Client: The target is the iron-only hydrogenase system regulator from an Erysipelotrichaceae bacterium.

Target sequence: MENLGTINIFIHHPDEDITLNIQKLLTSYASLIIGRLGIPDRESGYNLITAIVKGRIEDITSLSNKLNDLDHVSATPVLTTIDIQ

Starting antibody Fv: VH: EVQLQESGPSLVKPSQTLSLTCSVTGDSQIIFKLSWIRKFPGNKLEYMGYINSAGTPDYHPSLKSRISITRDTSKNQHYLQLSSVTTEDTATYYCANRGYSYWGEGTLVTVSA VL: DIVLTQSPATLSVTPGDSVSLSCRASQSFISFAHWYQQKSHESPRLLIKYTDETASGIPSRFSGSGSGTDFTLSINSVETEDFGMYFCQQSDGSLRTFGGGTKLEIK

Backbone model:
């Protein structure tokens, strides 16, 4: 069963190392990611990345959990309730 | 290399507040996400809670009425307070990062009169 | 609430044997099982993360598998340094519960 949704990634204290680790994770799940948008919030010093994902719930959850294990990062999946074939 | 070290009193009387500090040193950057775990006599491990990147704690439901987890990012230190302790709170207390790849050495806290 | 049940409680083996340690979750939607080794007078050491990923610096004789409610840590050709306690741990939202442990000891 495939799901369509987003993983919303908020970076509380951006630096080169955390950015590289996020990119490595996203690259390792490239087949899951069908689009993404990254916007820095220059006033707060925080960054937001939204990954648009399509795949099995297990793979979406796996990526979210690995992102959440990174320091300075909060990742929140939002899934549709419609099963996508 | 990252090093985590717990510190605080090793003996606490019943009904008092147990207070511990986790200091983070080494080559690492500031650690924002940190968990507290304790090991009881008899080798049982209990997750107590953690503090997230935004500074918001999340506590195990069994402890939520008497636990406080806070941090001071300028000192790279995290703090645990456990109020109204009893002898059942006697344990070795550990701090660990969110991914559990770094653990402190642990500190034994004994609760006795 | 997810309860992790580890079996057996004690596993007695001869060095060179291959063994499997079991961790069973009370609910089927556990995301991952993580595995830790703890020897006497040491802090826990992460062995396996995310069910089947070996942590940095861990010998290849350790491997993990499982899905749903059933998770397994495998040790191929146990060495004398491997004796000690093994804990599984799950993450489900913010809760990170541990199993009761399996003691691996020399026969």
């Amino acid at each position: 069963m495939e799901n369509l949704g987003t993983i919303n990634i908020f970076i509380h204290h951006p630096d080169e190392d955390i950015t590289l680790n996020i990119q490595k994770l996203l690259t390792s799940y490239a087949s899951l990611i069908i689009g993404r948008l990254g916007i820095p919030d220059r006033e707060s010093g925080y960054n937001l990345i939204t990954a648009i994902v399509k795949g099995r719930i297990e793979d979406i959850t796996s990526l979210s959990n690995k992102l959440n294990d990174l320091d300075h990062v909060s990742a929140t999946p939002v899934l549709t309730t419609i099963d996508i074939q | 290399e990252v090093q985590l070290q717990e510190s605080g009193p090793s003996l606490v009387k019943p009904s008092q507040t147990l207070s511990l500090t986790c200091s983070v040193t080494g080559d690492s950057q500031i650690i924002f996400k940190l968990s507290w775990i304790r090991k009881f006599p008899g080798n049982k491990l209990e997750y107590m809670g953690y503090i997230n990147s935004a500074g918001t704690p999340d506590y195990h439901p069994s402890l939520k009425s008497r636990i406080s987890i806070t941090r001071d990012t300028s000192k790279n230190q995290h703090y645990l307070q456990l109020s109204s302790v009893t002898t059942e709170d006697t344990a070795t207390y550990y701090c660990a990062n969110r991914g559990y790849s770094y653990w402190g050495e642990g500190t034994l806290v004994t609760v006795s009169a | 609430d997810i309860v992790l049940t580890q079996s057996p409680a004690t596993l007695s083996v001869t060095p060179g044997d291959s063994v499997s340690l079991s961790c069973r979750a009370s609910q089927s939607f556990i995301s991952f099982a993580h595995w830790y080794q703890q020897k006497s007078h040491e802090s826990p050491r992460l062995l396996i993360k995310y069910t089947d990923e070996t942590a940095s610096g861990i010998p290849s004789r350790f491997s993990g598998s499982g899905s749903g409610t059933d998770f397994t840590l495998s040790i191929n050709s146990v060495e004398t340094e491997d004796f000690g306690m093994y804990f599984c741990q799950q993450s489900d939202g913010s809760l990170r519960t541990f199993g009761g442990g399996t003691k691996l000891e020399i026969k």

Consultant: Every structure and outcome here is predicted, and none rests on measurement.

Client: In the first round, do L:S31E, L:Y50R and L:R96K help or hurt? H: and L: mark the sequentially numbered heavy and light chains; target residues have no prefix.

Consultant: They are predicted to hurt. L:Y50 rests against K66 and hydrogen-bonds to D69, L:R96 forms a salt bridge with D69, and L:S31 has no lasting contact. The variant cannot be placed reliably, perhaps because both of those D69 partners change. The starting design remains the template.

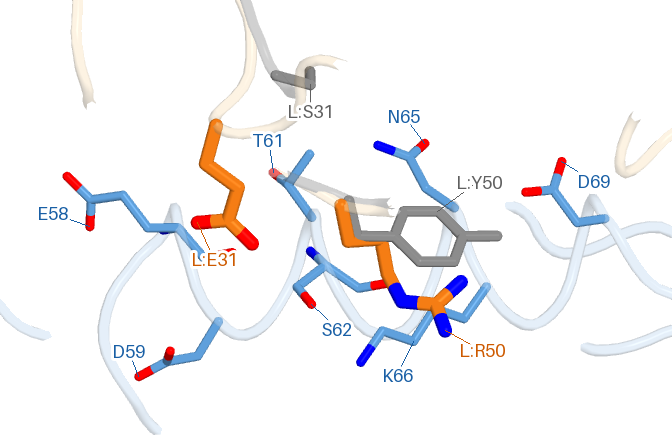
L:Y50R and L:S31E are overlaid on the earlier pose near S62, K66 and D69, with old side chains grey, new ones orange and target residues blue. These views use one predicted model apiece and draw its polar contacts as dashes; the discussion ignores those that don't recur across predictions.

Client: Do H:I31Y and H:K33Y make this binder stickier?

Consultant: No, it is predicted to be less sticky. H:I31 only grazes D71, but H:K33 hydrogen-bonds to the backbone of N68 and V73. No dependable pose emerges, possibly because tyrosine cannot reproduce those bonds.

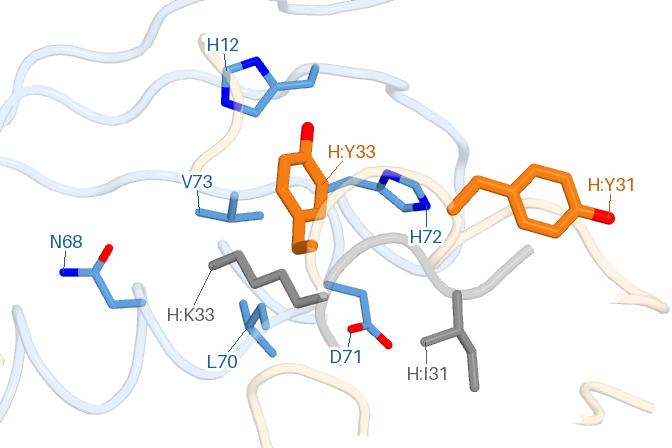
H:K33Y and H:I31Y appear beside N68, D71 and V73.

Client: Would you expect H:Q29V, H:I31N and H:S53L to destabilise the complex?

Consultant: No, I expect a much more stable complex, and this becomes the template. H:N31 hydrogen-bonds to H13, lies against H72 and pairs with its backbone. H:L53 covers H12, H72, V73 and S74, a patch serine hardly reaches. New hydrogen bonds also link H:D27 to H72, the H:I30 backbone to H12, and H:N97 to D71. These gains apparently outweigh losing the H:Q29 bond to D15, the H:I30 bond to H72, and H:F32's packing against H13 and H72. No single substitution can take the credit.

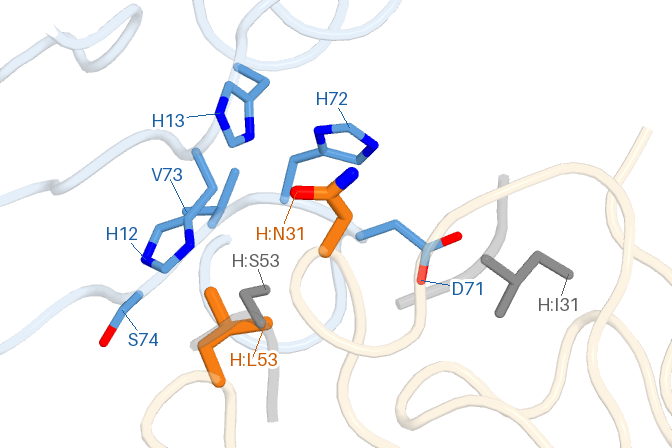
H:S53L and H:I31N are shown with H12, H13, H72 and V73.

Client: Tell me what H:R98Y does to affinity.

Consultant: It raises predicted affinity and joins the template. In this third heavy-chain loop, arginine merely brushes N68 and D69, whereas tyrosine settles against N68. That fit probably explains the gain, although H:L53 loses contact with H72.

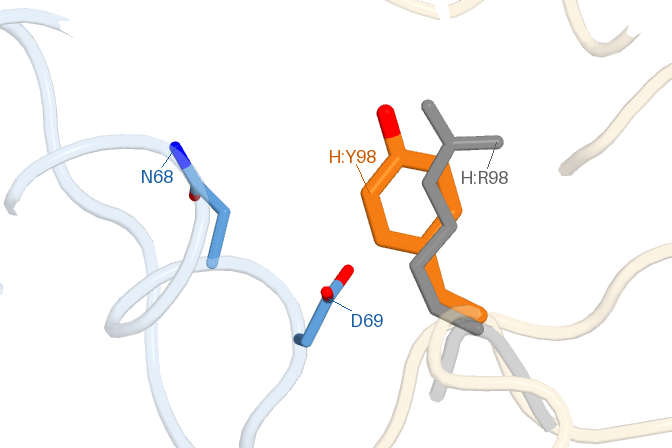
H:R98Y sits beside N68 and D69.

Client: Rate H:Y102F with L:Y50F: helps, hurts, or neutral?

Consultant: It hurts predicted binding. Each substitution removes a hydroxyl. H:F102 loses the hydrogen bond and most contact with D71, while L:F50 lies against N65, K66 and D69 without bonding to D69. An H:K33 bond to N68 also goes. The aspartates seem to prefer hydrogen-bond donors.

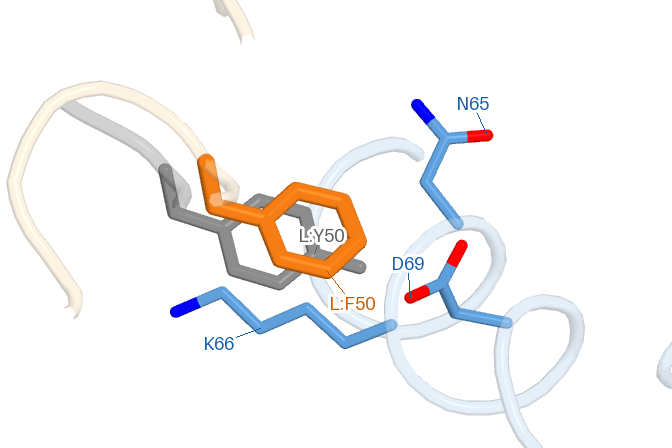
L:Y50F is drawn with N65, K66 and D69.

Client: Characterise the binding outcome of H:N31Q with L:Y50Q.

Consultant: Modelled binding is severely impaired. The template residues hold H13 and H72 on one side, K66 and D69 on the other. The variant has no trustworthy pose, so what the glutamines do is unclear.

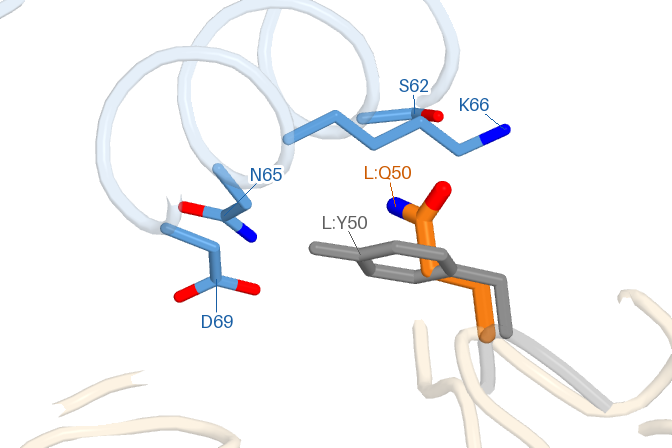
L:Y50Q is superimposed on the earlier pose near K66 and D69.

Client: Does L:Y50K alone help or hurt?

Consultant: It is predicted to hurt badly. Lysine could in principle pair with D69, yet no reliable pose results. It lacks the ring that rests on K66, and its charge may repel that residue.

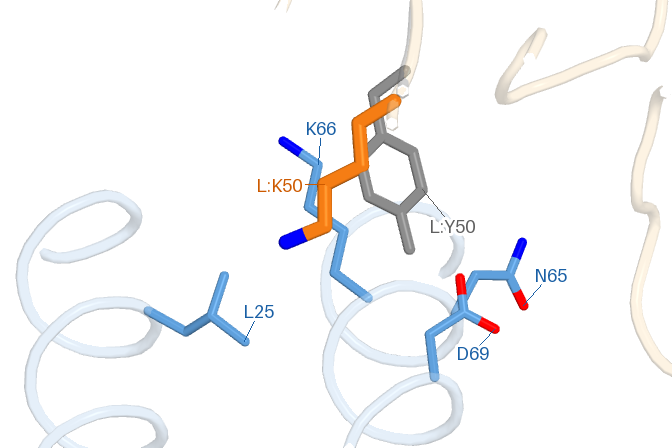
L:Y50K is laid over the earlier pose beside N65, K66 and D69.

Client: Do H:F32I and L:F32E make the binder stickier?

Consultant: Yes, it is predicted to be stickier, and both enter the template. The old rings contact D71 from the heavy chain, and S62 and K66 from the light; their replacements only skim D71 and S62. H:K33 trades a bond to N68 for one to the L70 backbone, and H:L53 regains H72. Neighbours may seat better, though the contacts do not clearly explain the gain.

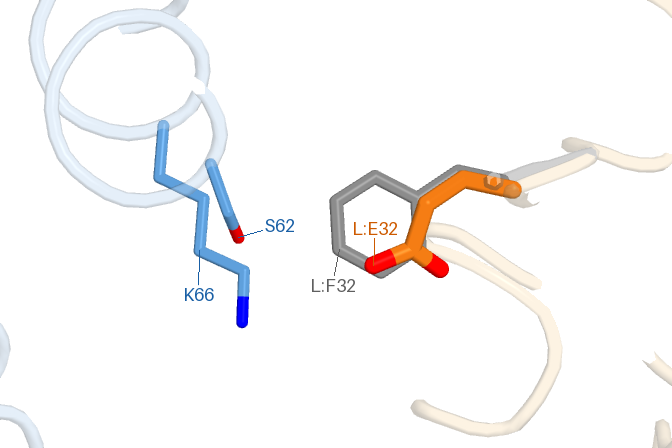
L:F32E appears with S62 and K66.

Client: Would you expect H:I32L, H:L53R and H:Y98W to destabilise the complex?

Consultant: Yes, I expect strong destabilisation. H:L32 gains packing against D71, and H:R53 hydrogen-bonds to H12 and S74, but leucine's packing against H12 and V73 disappears. H:W98 scarcely reaches N68, H:I30 leaves H13, and H:K33 loses L70. The new bonds seem poor compensation.

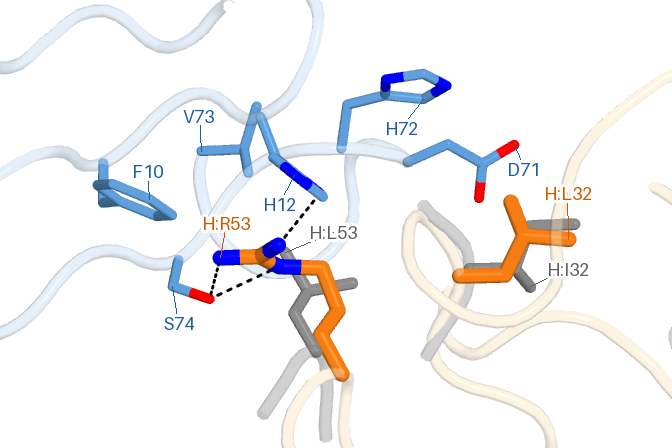
H:L53R and H:I32L are shown near H12, D71, H72 and S74.

Client: Tell me what H:L53F with H:Y98I does to affinity.

Consultant: It sharply lowers computed affinity. H:F53 keeps leucine's partners and adds S74, while H:I98 meets D69 instead of N68. The bonds from H:K33 to L70 and H:N97 to D71 vanish, and H:D27 approaches the similarly charged D71. These knock-on changes may be the cost.

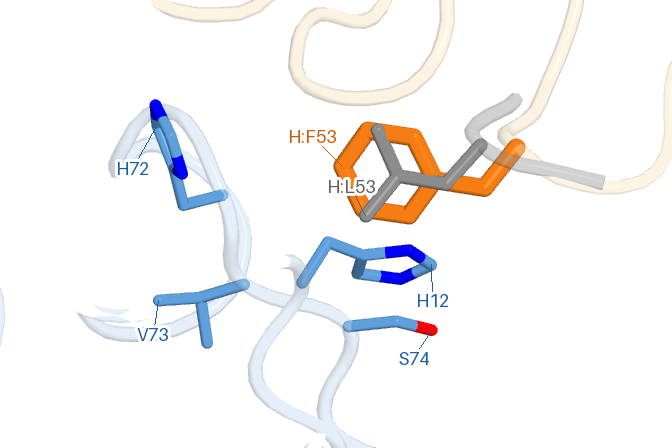
H:L53F lies beside H12, H72, V73 and S74.

Client: How do you rate H:K33E with H:L53Y: helpful, harmful, or neutral?

Consultant: Very harmful to predicted binding. H:K33 donates hydrogen bonds to the backbone of N68, L70 and V73, which a glutamate side chain cannot do. Tyrosine may also crowd leucine's place against H12, H72 and V73, but there is no credible pose to check.

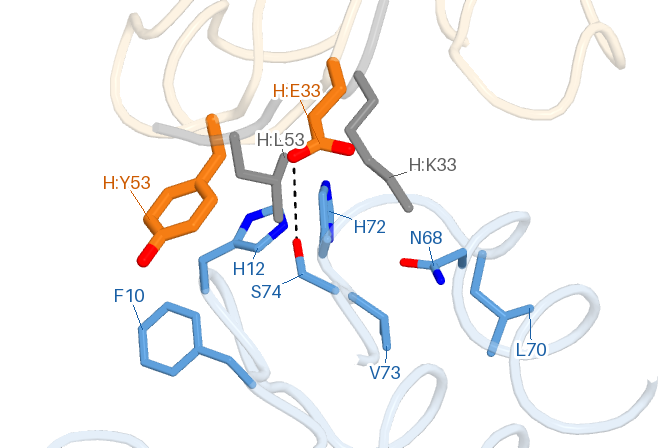
H:L53Y and H:K33E appear among H12, N68, L70 and V73.

Client: Characterise binding with H:N31Y, H:N97K and H:Y102F.

Consultant: It is predicted to be greatly impaired. H:Y31 retains the backbone pairing with H72 but replaces the H13 hydrogen bond with packing, and H:I30 leaves H13. H:K97 turns a hydrogen bond to D71 into a salt bridge, yet H:F102 loses D71 and acidic H:D27 draws near it. One new charge pair apparently cannot cover those losses.

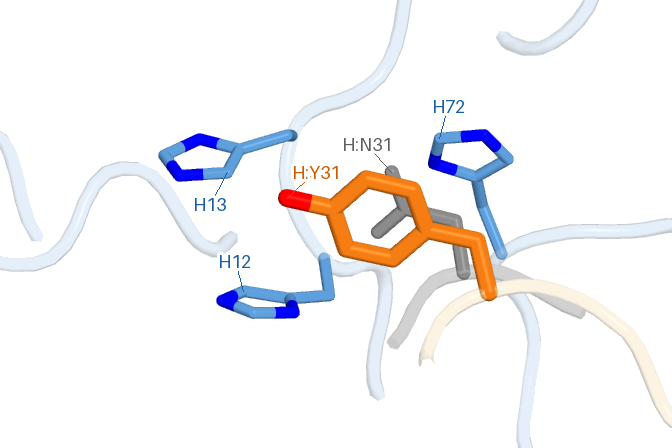
H:N31Y is drawn with H12, H13 and H72.

Client: Do H:N31R and L:Y50V help or hurt?

Consultant: They hurt modelled binding considerably. H:R31 keeps the H72 backbone pairing and bonds to the backbone of H12 and H13, while H:I30 shifts from H13 to H12 and H:L53 loses H12. L:V50 still touches K66 but cannot make tyrosine's bond to D69. That may matter, though this round cannot separate the substitutions.

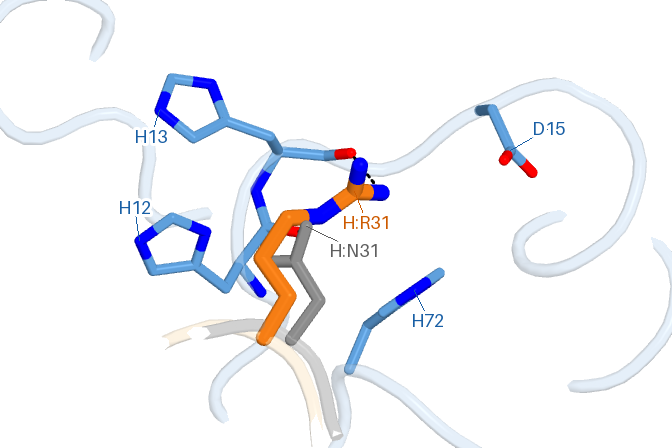
H:N31R is shown near H12, H13, D15 and H72.

Client: Do H:N31Y and H:Y98G make it stickier?

Consultant: No, the prediction is less sticky. H:Y31 again forfeits the H13 hydrogen bond, and glycine has no side chain to lay against N68. A new backbone bond between H:G99 and D69, plus H:K33 packing against N68, may soften the loss.

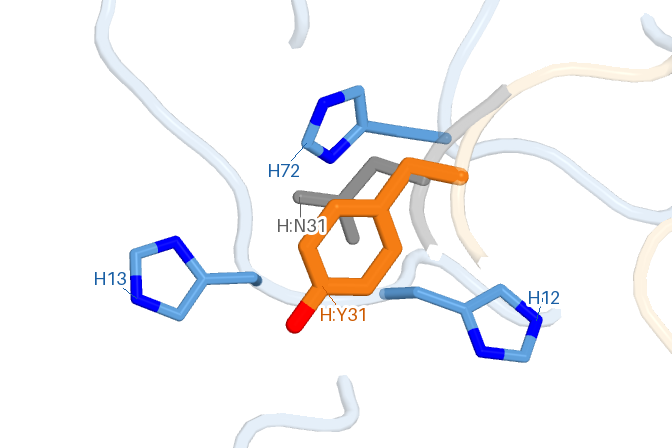
H:N31Y sits among H12, H13 and H72.

Client: Would you expect H:L53F with H:Y98L to destabilise the complex?

Consultant: Yes, the predicted destabilisation is large. H:F53 again adds S74 to leucine's contacts, H:L98 makes only glancing contact where tyrosine rests on N68, and H:K33 loses L70. Either extra bulk at H:53 or the missing ring at H:98 could be responsible.

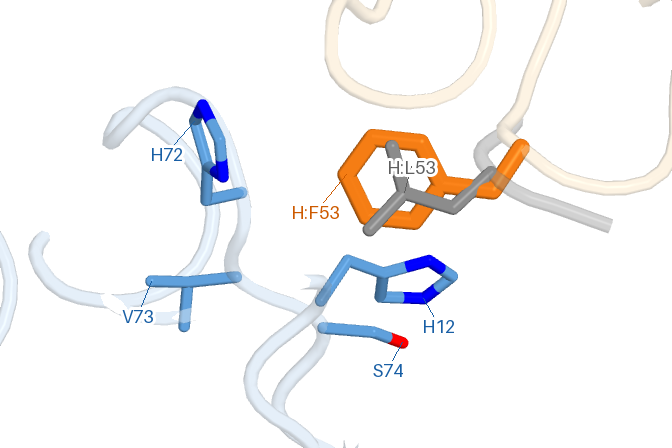
H:L53F appears with H12, H72, V73 and S74.

Client: Tell me what H:I30Q, H:N31Q and H:K33Y do to affinity.

Consultant: They lower predicted affinity steeply. Together the old residues tie the first heavy-chain loop to H12, H13, H72 and the backbone of N68, L70 and V73. The variant finds no convincing placement, plausibly because so much of that network changes.

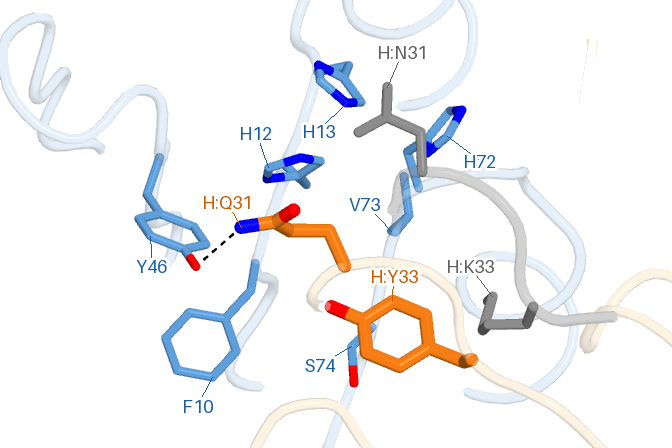
H:K33Y and H:N31Q are drawn near H12, H13, H72 and V73.

Client: Rate H:K33F: helps, hurts, or neutral?

Consultant: It hurts predicted binding severely. Phenylalanine leans on S74 and abandons lysine's bonds to N68, L70 and V73, while H:I30 loses H13. This single substitution suggests that the backbone carbonyls around the end of the target's helix need lysine's positive, hydrogen-bonding tip.

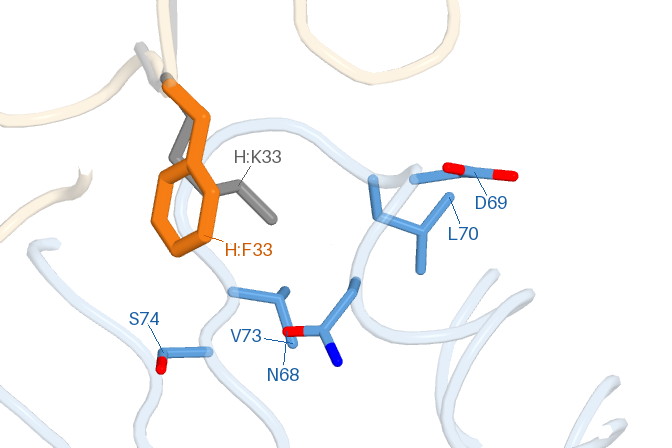
H:K33F is shown with N68, L70, V73 and S74.

Client: Which design comes out best overall?

Consultant: The template carrying H:Q29V, H:I31N, H:F32I, H:S53L, H:R98Y and L:F32E. It is predicted to bind far better than the start, with a confidently modelled interface.

Its sequence: VH: EVQLQESGPSLVKPSQTLSLTCSVTGDSVINIKLSWIRKFPGNKLEYMGYINLAGTPDYHPSLKSRISITRDTSKNQHYLQLSSVTTEDTATYYCANYGYSYWGEGTLVTVSA VL: DIVLTQSPATLSVTPGDSVSLSCRASQSFISEAHWYQQKSHESPRLLIKYTDETASGIPSRFSGSGSGTDFTLSINSVETEDFGMYFCQQSDGSLRTFGGGTKLEIK

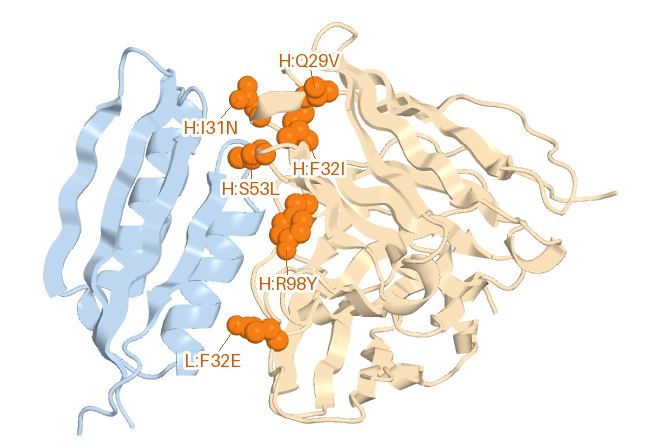
The whole final complex shows the target in pale blue and the binder in pale orange, with side chains that differ from the start as orange spheres.

Client: What does this target want from a binder?

Consultant: The predictions most directly favour lysine at H:33 for the backbone of N68, L70 and V73, tyrosine at L:50 for K66 and D69, and tyrosine at H:98 against N68. From grouped substitutions, they favour a compact polar asparagine at H:31 for H13 and H72, a medium-sized hydrophobic leucine at H:53 over H12, H72 and V73, and tyrosine at H:102 bonding to D71.

Around these, H:D27 bonds to H72, H:I30 holds H12 and H13, and H:N97 bonds to D71, while L:E53 and L:R96 supply opposite charges for K66 and D69. Neither chain appears to need a ring at position 32. The predictions argue against replacing H:K33 or L:Y50, removing the hydroxyls facing the aspartates, or enlarging H:N31 or H:L53, even when a bigger side chain adds contacts.